A minibinder against a bacterial arsenate reductase-related protein

The chemical problem at this site was to cover exposed nonpolar side chains while accommodating the charged and polar groups beside them. The target, a bacterial protein classed with arsenate reductase and related proteins of the glutaredoxin family, offered a mostly helical surface where phenylalanines, leucines and methionines lay near arginines, amides and a glutamate.

Target sequence: MLRSLLMTRVSQVCHCAFCIDANALRLAQRSGGMAKVEAVATWRDSTLFSDQERAALAYAEAVSATPPVVDDALKAALRHHFSEQAITEMTSLLAFQNLSARFNAALDIPSQGLCVMPGEKHDA

The starting binder had 67 residues and met the target with an N-terminal loop and two helices.

Starting sequence: MPSAFKENLSDDDAEEVREALARLVGEFFADVRDAAEAGDFDGVKQAGRDAQYRFLEIDDLIDELEQ

Predicted starting complex, target first:
Amino acid sequence: MLRSLLMTRVSQVCHCAFCIDANALRLAQRSGGMAKVEAVATWRDSTLFSDQERAALAYAEAVSATPPVVDDALKAALRHHFSEQAITEMTSLLAFQNLSARFNAALDIPSQGLCVMPGEKHDA
Amino acid sequence: MPSAFKENLSDDDAEEVREALARLVGEFFADVRDAAEAGDFDGVKQAGRDAQYRFLEIDDLIDELEQ
């Protein structure tokens, strides 16, 4: 599911352990396993993601960057895959995930351990 | 129809999603304000967790409306 993919990526960019855990669990459930969960942080190096998913992931990263930079090439790639209404809806969801992830990360809200990520051998 | 987002939700469905997002934002800031005024810092953190889960519930709503 594309939304879970994007929410997980935003959570990772913002370093929100709580949000990563919650969203990665949903991504694993909706994708039927851990393959996309394990690959999403390095999606550029993976073959698991469609061109549509790659355009959306690039957008999620661009919107979440400091400063955010959404250039004309990225806008064109998005419009190739998504209607204007879909892009508006996607933008709203990305904005809220940034709000939530940055709030929760700033307050050090910890992971609940719902989704064990690669390399998290030390988590309870 | 393949997409993370339905290209054209009905006007009523789109309005339902917009109203849910607006309520989420309002509830989040109200919960933070109320907890902070009470000196309840655990309550502030709970508001953060609650908002994330309410956001996931909106994602489920969109999923249902897209079907």

All structures and binding effects described here came from computational prediction, and none was measured in a laboratory. Each round applied edits to the template, the best binder so far, and was judged against it.

Round 1. With E7P+F29M+Q52E introduced, the predicted verdict for binding was severe impairment. Binder Q52, in the second helix, had hydrogen-bonded to target Q97 and S100 beside F18 and C19. Glutamate kept those partners and added target N23, but may have paid for burying a charge. M29, in the first helix, lost phenylalanine's contact with target L99, and P7 gave up the loop's faint touch on target S83 and Q85. No single edit could be blamed, and all were dropped.

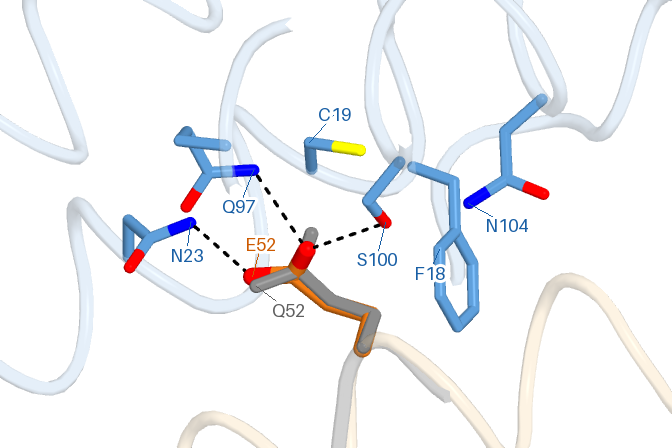
Q52E among target F18, C19, N23, Q97 and S100, with the old side chain in gray, the new one in orange and target residues in blue. Here and below, any dashes link polar atoms that lie close in one sampled model; some don't hold up in repeat predictions, and the text doesn't count them.

Round 2. The prediction was that R49I strengthened binding. Both side chains at this second-helix position lay against target F18 and I109. A compact, branched hydrocarbon plausibly suited those nonpolar neighbors better than a long, charged arginine. The gain came even though binder D59 lost its contact with target M7 and its salt bridge to target R26. This variant became the template.

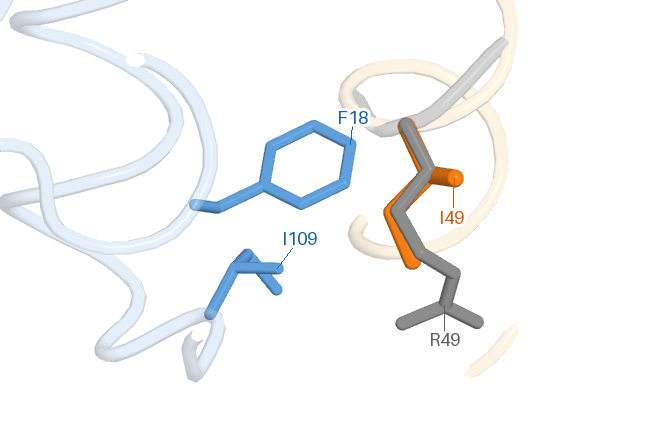
R49I beside target F18 and I109.

Round 3. The computed outcome of R18L+I49V+Y53L was a complex about as stable as before. Valine still reached target F18 and I109, and L53, a helical turn away, still met F18, suggesting that smaller nonpolar residues could serve here. In the first helix, position 18 exchanged marginal contact with target Q85 and E89 for an equally marginal one with S92. The template was retained.

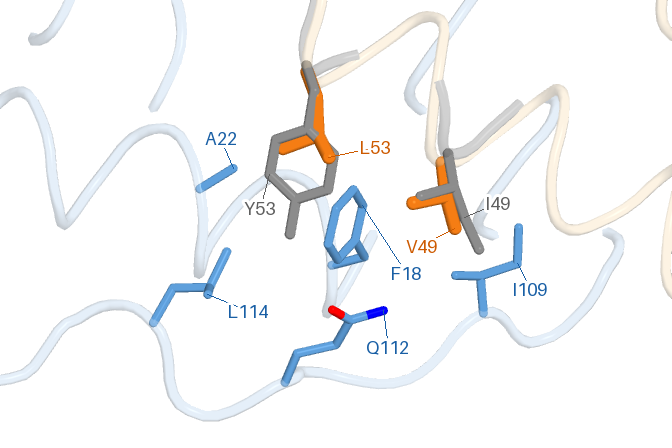
I49V and Y53L near target F18, I109 and L114.

Round 4. The R18K+D63E variant's predicted binding paralleled the template's. Binder D63, late in the second helix, had formed salt bridges with target R3 and R30. The longer glutamate kept the bridge to R3 and rested against R30, so an acid still faced the basic patch. K18 made no lasting contact, but arginine had contributed little there. Neither edit was kept.

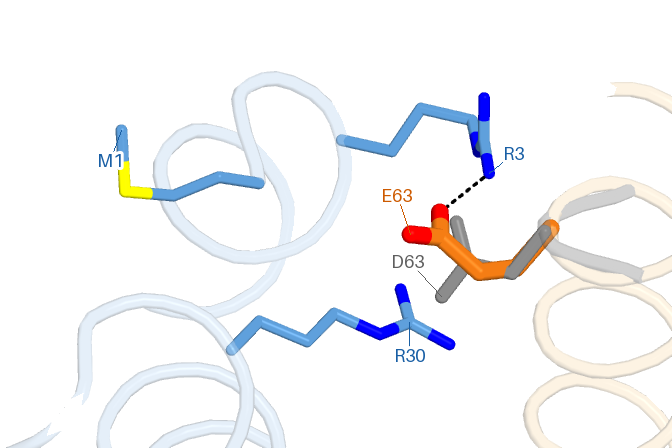
D63E with target R3 and R30.

Round 5. For I49L+L56E, modelled binding deteriorated sharply. In the template, I49 had touched target F18 and I109, and L56, in the same helix, had touched target A22 and R26. The variant could not be placed reliably on the target, so there were no new contacts to interpret. A charge beside A22 or a differently branched residue at 49 might have been responsible. The pair was discarded.

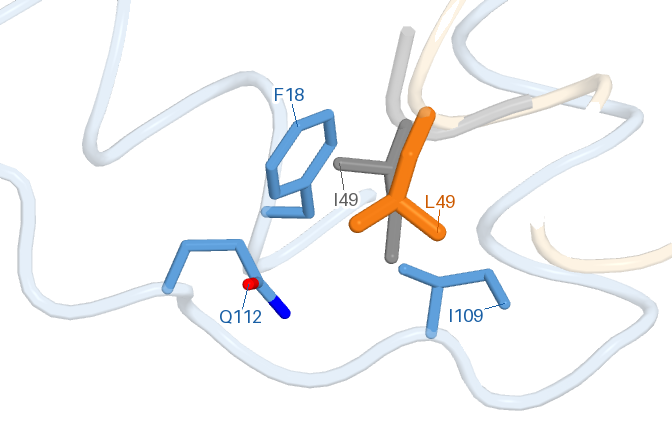
I49L with target F18, I109 and Q112.

Round 6. Under F5L+L21I, predicted affinity went down. Binder F5 had anchored the loop among target L2, R3, L6, M90 and L93, whereas leucine only grazed R3. In the first helix, I21 lost the contact that leucine had made with target L93. Both edits removed nonpolar contact, and the loss of the broad aromatic ring seemed the likelier cause. The template stood.

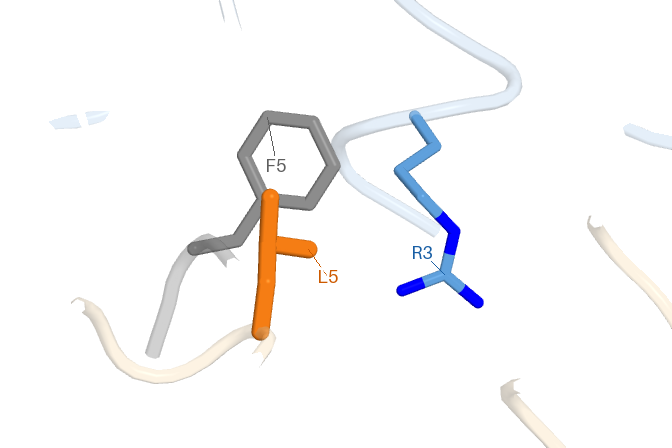
F5L near target R3, with the old binder laid onto the new pose.

Round 7. With S3P introduced, the predicted verdict was essentially no change. Serine at this loop position had skimmed target Q85, A86 and E89, and proline skimmed target Q52 instead. Neither engaged the surface closely, which probably explained why a more rigid residue made so little difference. The edit was not kept.

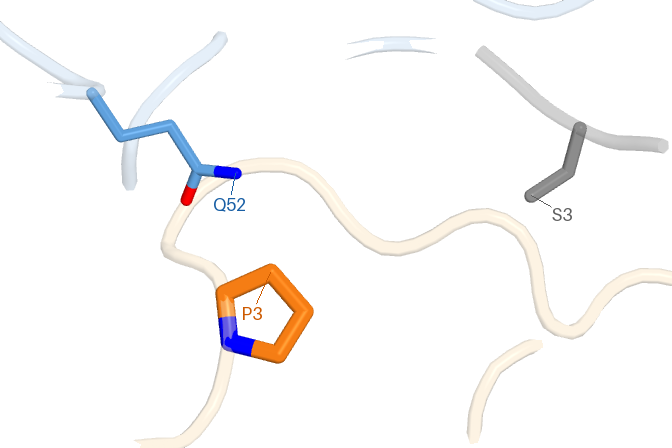
S3P near target Q52, with the old binder laid onto the new pose.

Round 8. The prediction was that F28L+E66I greatly weakened binding. From the first helix, binder F28 had covered target L99 and F103, while leucine scarcely reached L99 and missed F103. Near the binder's C terminus, I66 could not reproduce glutamate's salt bridge with target R3. Aromatic coverage and a charge pair disappeared together, so their shares of the loss remained unknown. Both edits were rejected.

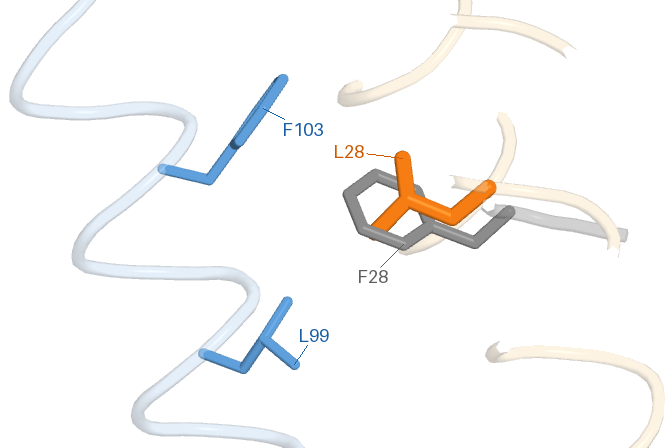
F28L opposite target L99 and F103.

Round 9. The computed outcome of V25N was a strongly destabilized complex. Asparagine still touched target F96 from the first helix, as valine had, so lost contact did not explain the result. An amide against an aromatic ring probably shed water without gaining a hydrogen-bond partner, and asparagine also tends to weaken helices. Valine stayed.

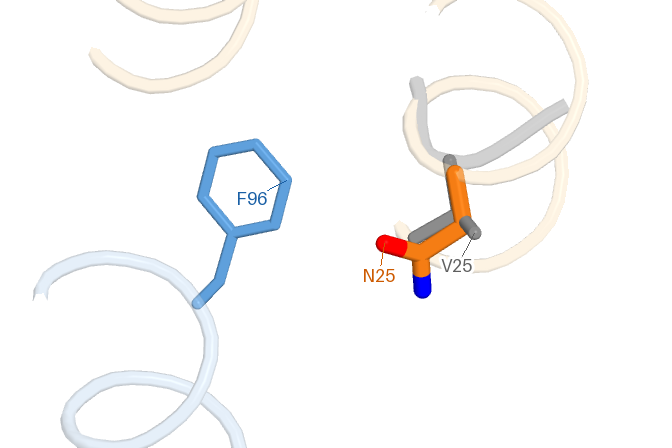
V25N against target F96.

Round 10. The K6M+L21R+Y53F variant's predicted binding outperformed the template's. In the loop, M6 settled against target E89, where lysine had found no regular partner. R21 traded leucine's contact with target L93 for a salt bridge to the same E89. F53 kept target F18 and added L114, a nonpolar setting that plausibly suited a ring without a hydroxyl. Binder F5 also gained target F82 and A86 while leaving L93. The credit could not be divided, and all three edits entered the template.

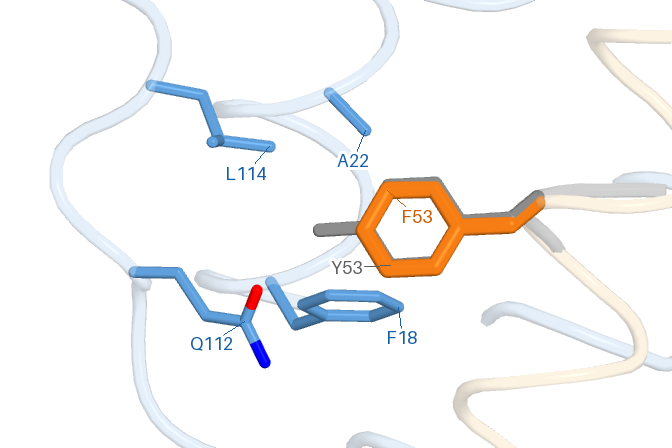
Y53F among target F18, A22, Q112 and L114.

Round 11. For F53Y+L56A, modelled binding deteriorated. The restored tyrosine hydrogen-bonded to target Q112 and kept F18, but lost L114. Binder L56 had spanned target M7, A22 and R26, and alanine reached only R26. The new hydrogen bond apparently did not make up for thinner coverage along the second helix. The template was unchanged.

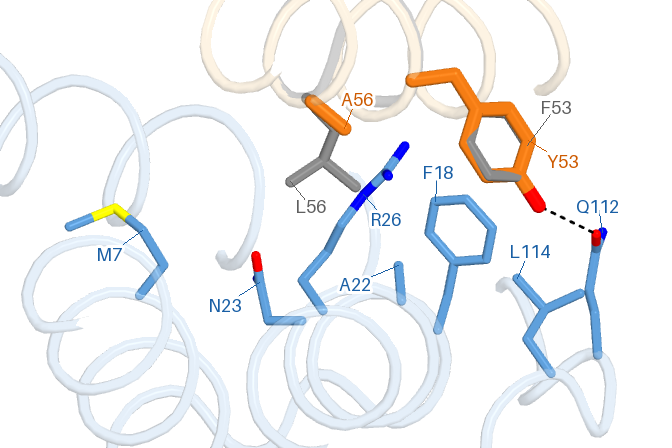
F53Y and L56A with target M7, F18, A22, R26, Q112 and L114.

Round 12. Under A4S+F53R+F55H, predicted affinity went down. Binder A4 had touched target L2 and made a backbone hydrogen bond to R3, but serine only brushed R3. R53 abandoned target F18 and L114. At 55, in the second helix, histidine kept target M7 and F96 and hydrogen-bonded to Q97, but lost L93. Each edit put a more polar residue at a nonpolar contact, a likely source of the decline, and none was kept.

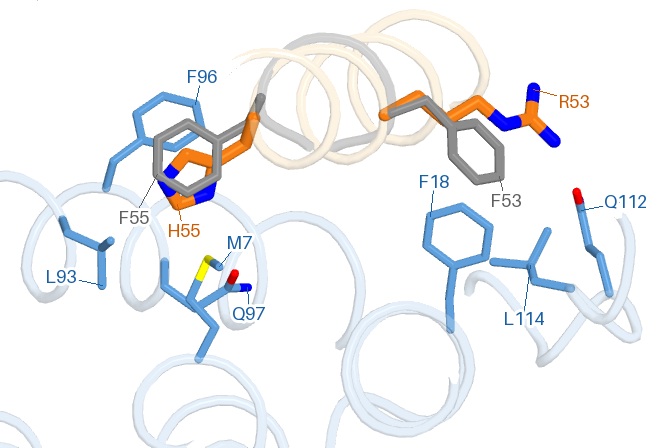
F55H and F53R with target M7, F18, L93, F96, Q97 and L114.

Round 13. With I49R+F55M introduced, the predicted verdict was impairment. Arginine still met target F18 and I109, but this reversed the edit favored in round 2. M55, like histidine before it, kept target M7 and F96 and reached Q97 while losing L93, hinting that phenylalanine fitted the hollow better. Binder R18 also lost a salt bridge that it had by then formed with target E89. Both edits were dropped.

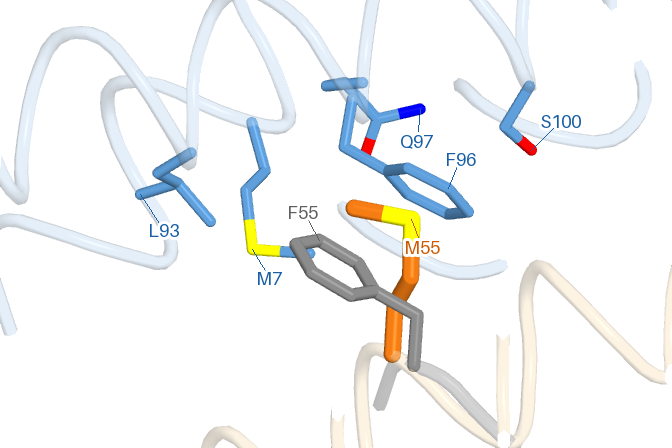
F55M among target M7, L93, F96 and Q97.

Round 14. The prediction was that F5Y+I49Q weakened binding. Tyrosine kept target R3, A86, E89 and M90 and gained L93, but lost L2, L6 and F82, perhaps because its hydroxyl fitted poorly in that nonpolar cluster. Q49 stayed against target F18 and I109 and added a hydrogen bond to Q112. As in round 11, bonding to Q112 brought no net benefit, and the template was retained.

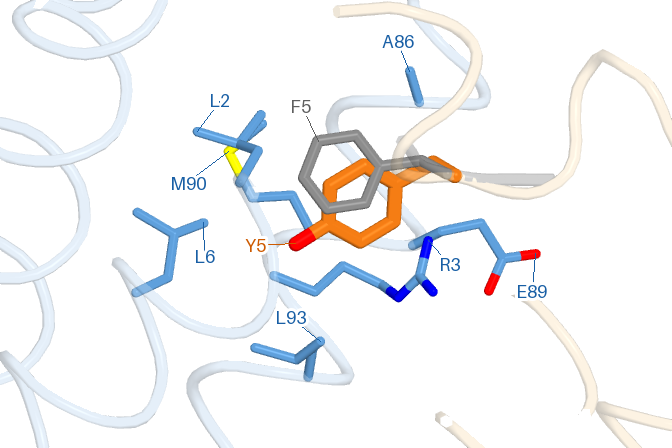
F5Y among target L2, R3, L6, A86, E89, M90 and L93.

Round 15. The computed outcome of A4Y+R18K+R21M was a destabilized complex. Y4 kept target L2, reached F82 and hydrogen-bonded to target Q52, but the backbone bond to target R3 was gone. Binder R18 and R21 had both paired with target E89, and neither replacement held any contact. Losing the loop's backbone bond, the charge pairing, or both could have accounted for the decline. The edits were discarded.

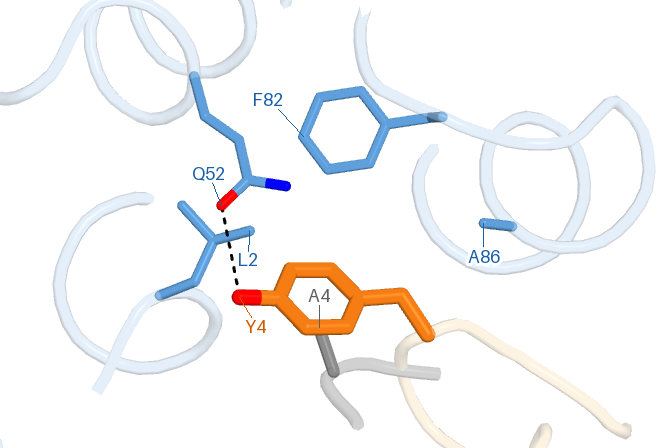
A4Y near target L2, Q52 and F82, with the old binder laid onto the new pose.

Round 16. The I49R+F53I+L56Q variant's predicted binding paralleled the template's. R49 kept target F18 and I109, while I53 kept F18 but lost L114. Q56 gave up target M7 and R26, yet stayed against A22 and hydrogen-bonded to its backbone and to target N23. Those bonds may have offset costs at 49 and 53, suggesting that position 56 could accept a neutral polar group with suitable partners. The template stayed in place.

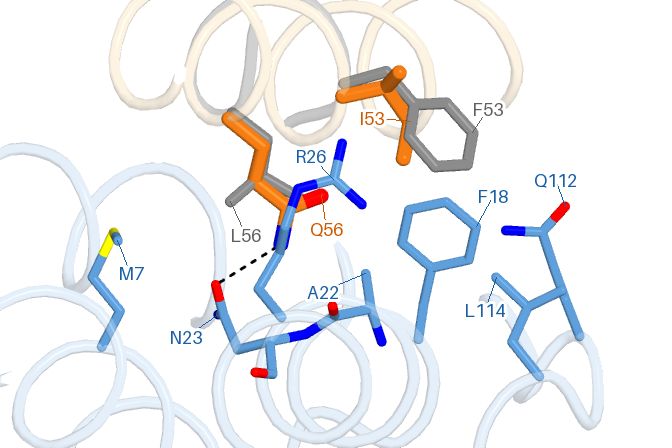
L56Q and F53I with target F18, A22, N23, R26 and L114.

Round 17. For P2S+R54E, modelled binding improved. In the loop, S2 lightly touched target Q52 and F82, where proline had made no lasting contact. Position 54, in the second helix, stayed off the target as either residue. Binder F53 gained contact with target Q112, while binder R21 lost its salt bridge to target E89. These changes did not clearly explain the gain, though a freer loop or a more negative helix near the target's arginines might have helped. Both edits were carried forward.

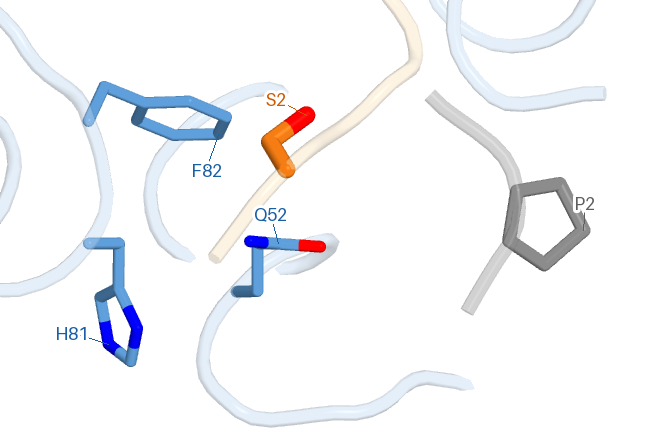
P2S near target Q52, H81 and F82, with the old binder laid onto the new pose.

The best design overall was that of round 17, carrying P2S+K6M+L21R+R49I+Y53F+R54E. Its predicted binding was far better than the starting design's, and its interface was modelled with confidence.

Final sequence: MSSAFMENLSDDDAEEVREARARLVGEFFADVRDAAEAGDFDGVKQAGIDAQFEFLEIDDLIDELEQ

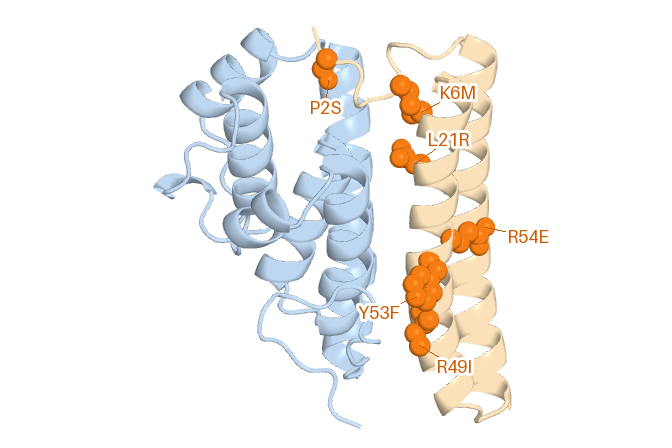
The final complex, with the target in pale blue, the binder in pale orange and side chains that differ from the start as orange spheres.

The predictions favored a broad nonpolar face built around phenylalanines: binder F5 among target L2, L6, F82 and M90, binder F28 over target L99 and F103, and binder F55 against target M7, L93 and F96. Every variant replacing one of these fared worse, although each also carried other edits. Target F18 was best served by nonpolar residues, with binder I49 also reaching I109 and binder F53 reaching L114. Position 56 suited leucine, or possibly a hydrogen-bonding glutamine.

Around that face, the favored designs kept binder Q52 bonded to target Q97 and S100, and a small A4 with its backbone bonded to target R3. Acids at binder 59, 60 and 63 faced target R3, R26 and R30. Binder M6 and R18 met target E89, whereas the salt bridge from binder R21 appeared dispensable.

The clearest thing to avoid was asparagine at binder 25, near target F96, where the predictions favored valine. Combined edits also cautioned against glutamate at 52 or 56, alanine at 56, arginine at 53, removing the acid at 66, and trading nonpolar coverage for an extra hydrogen bond to target Q112.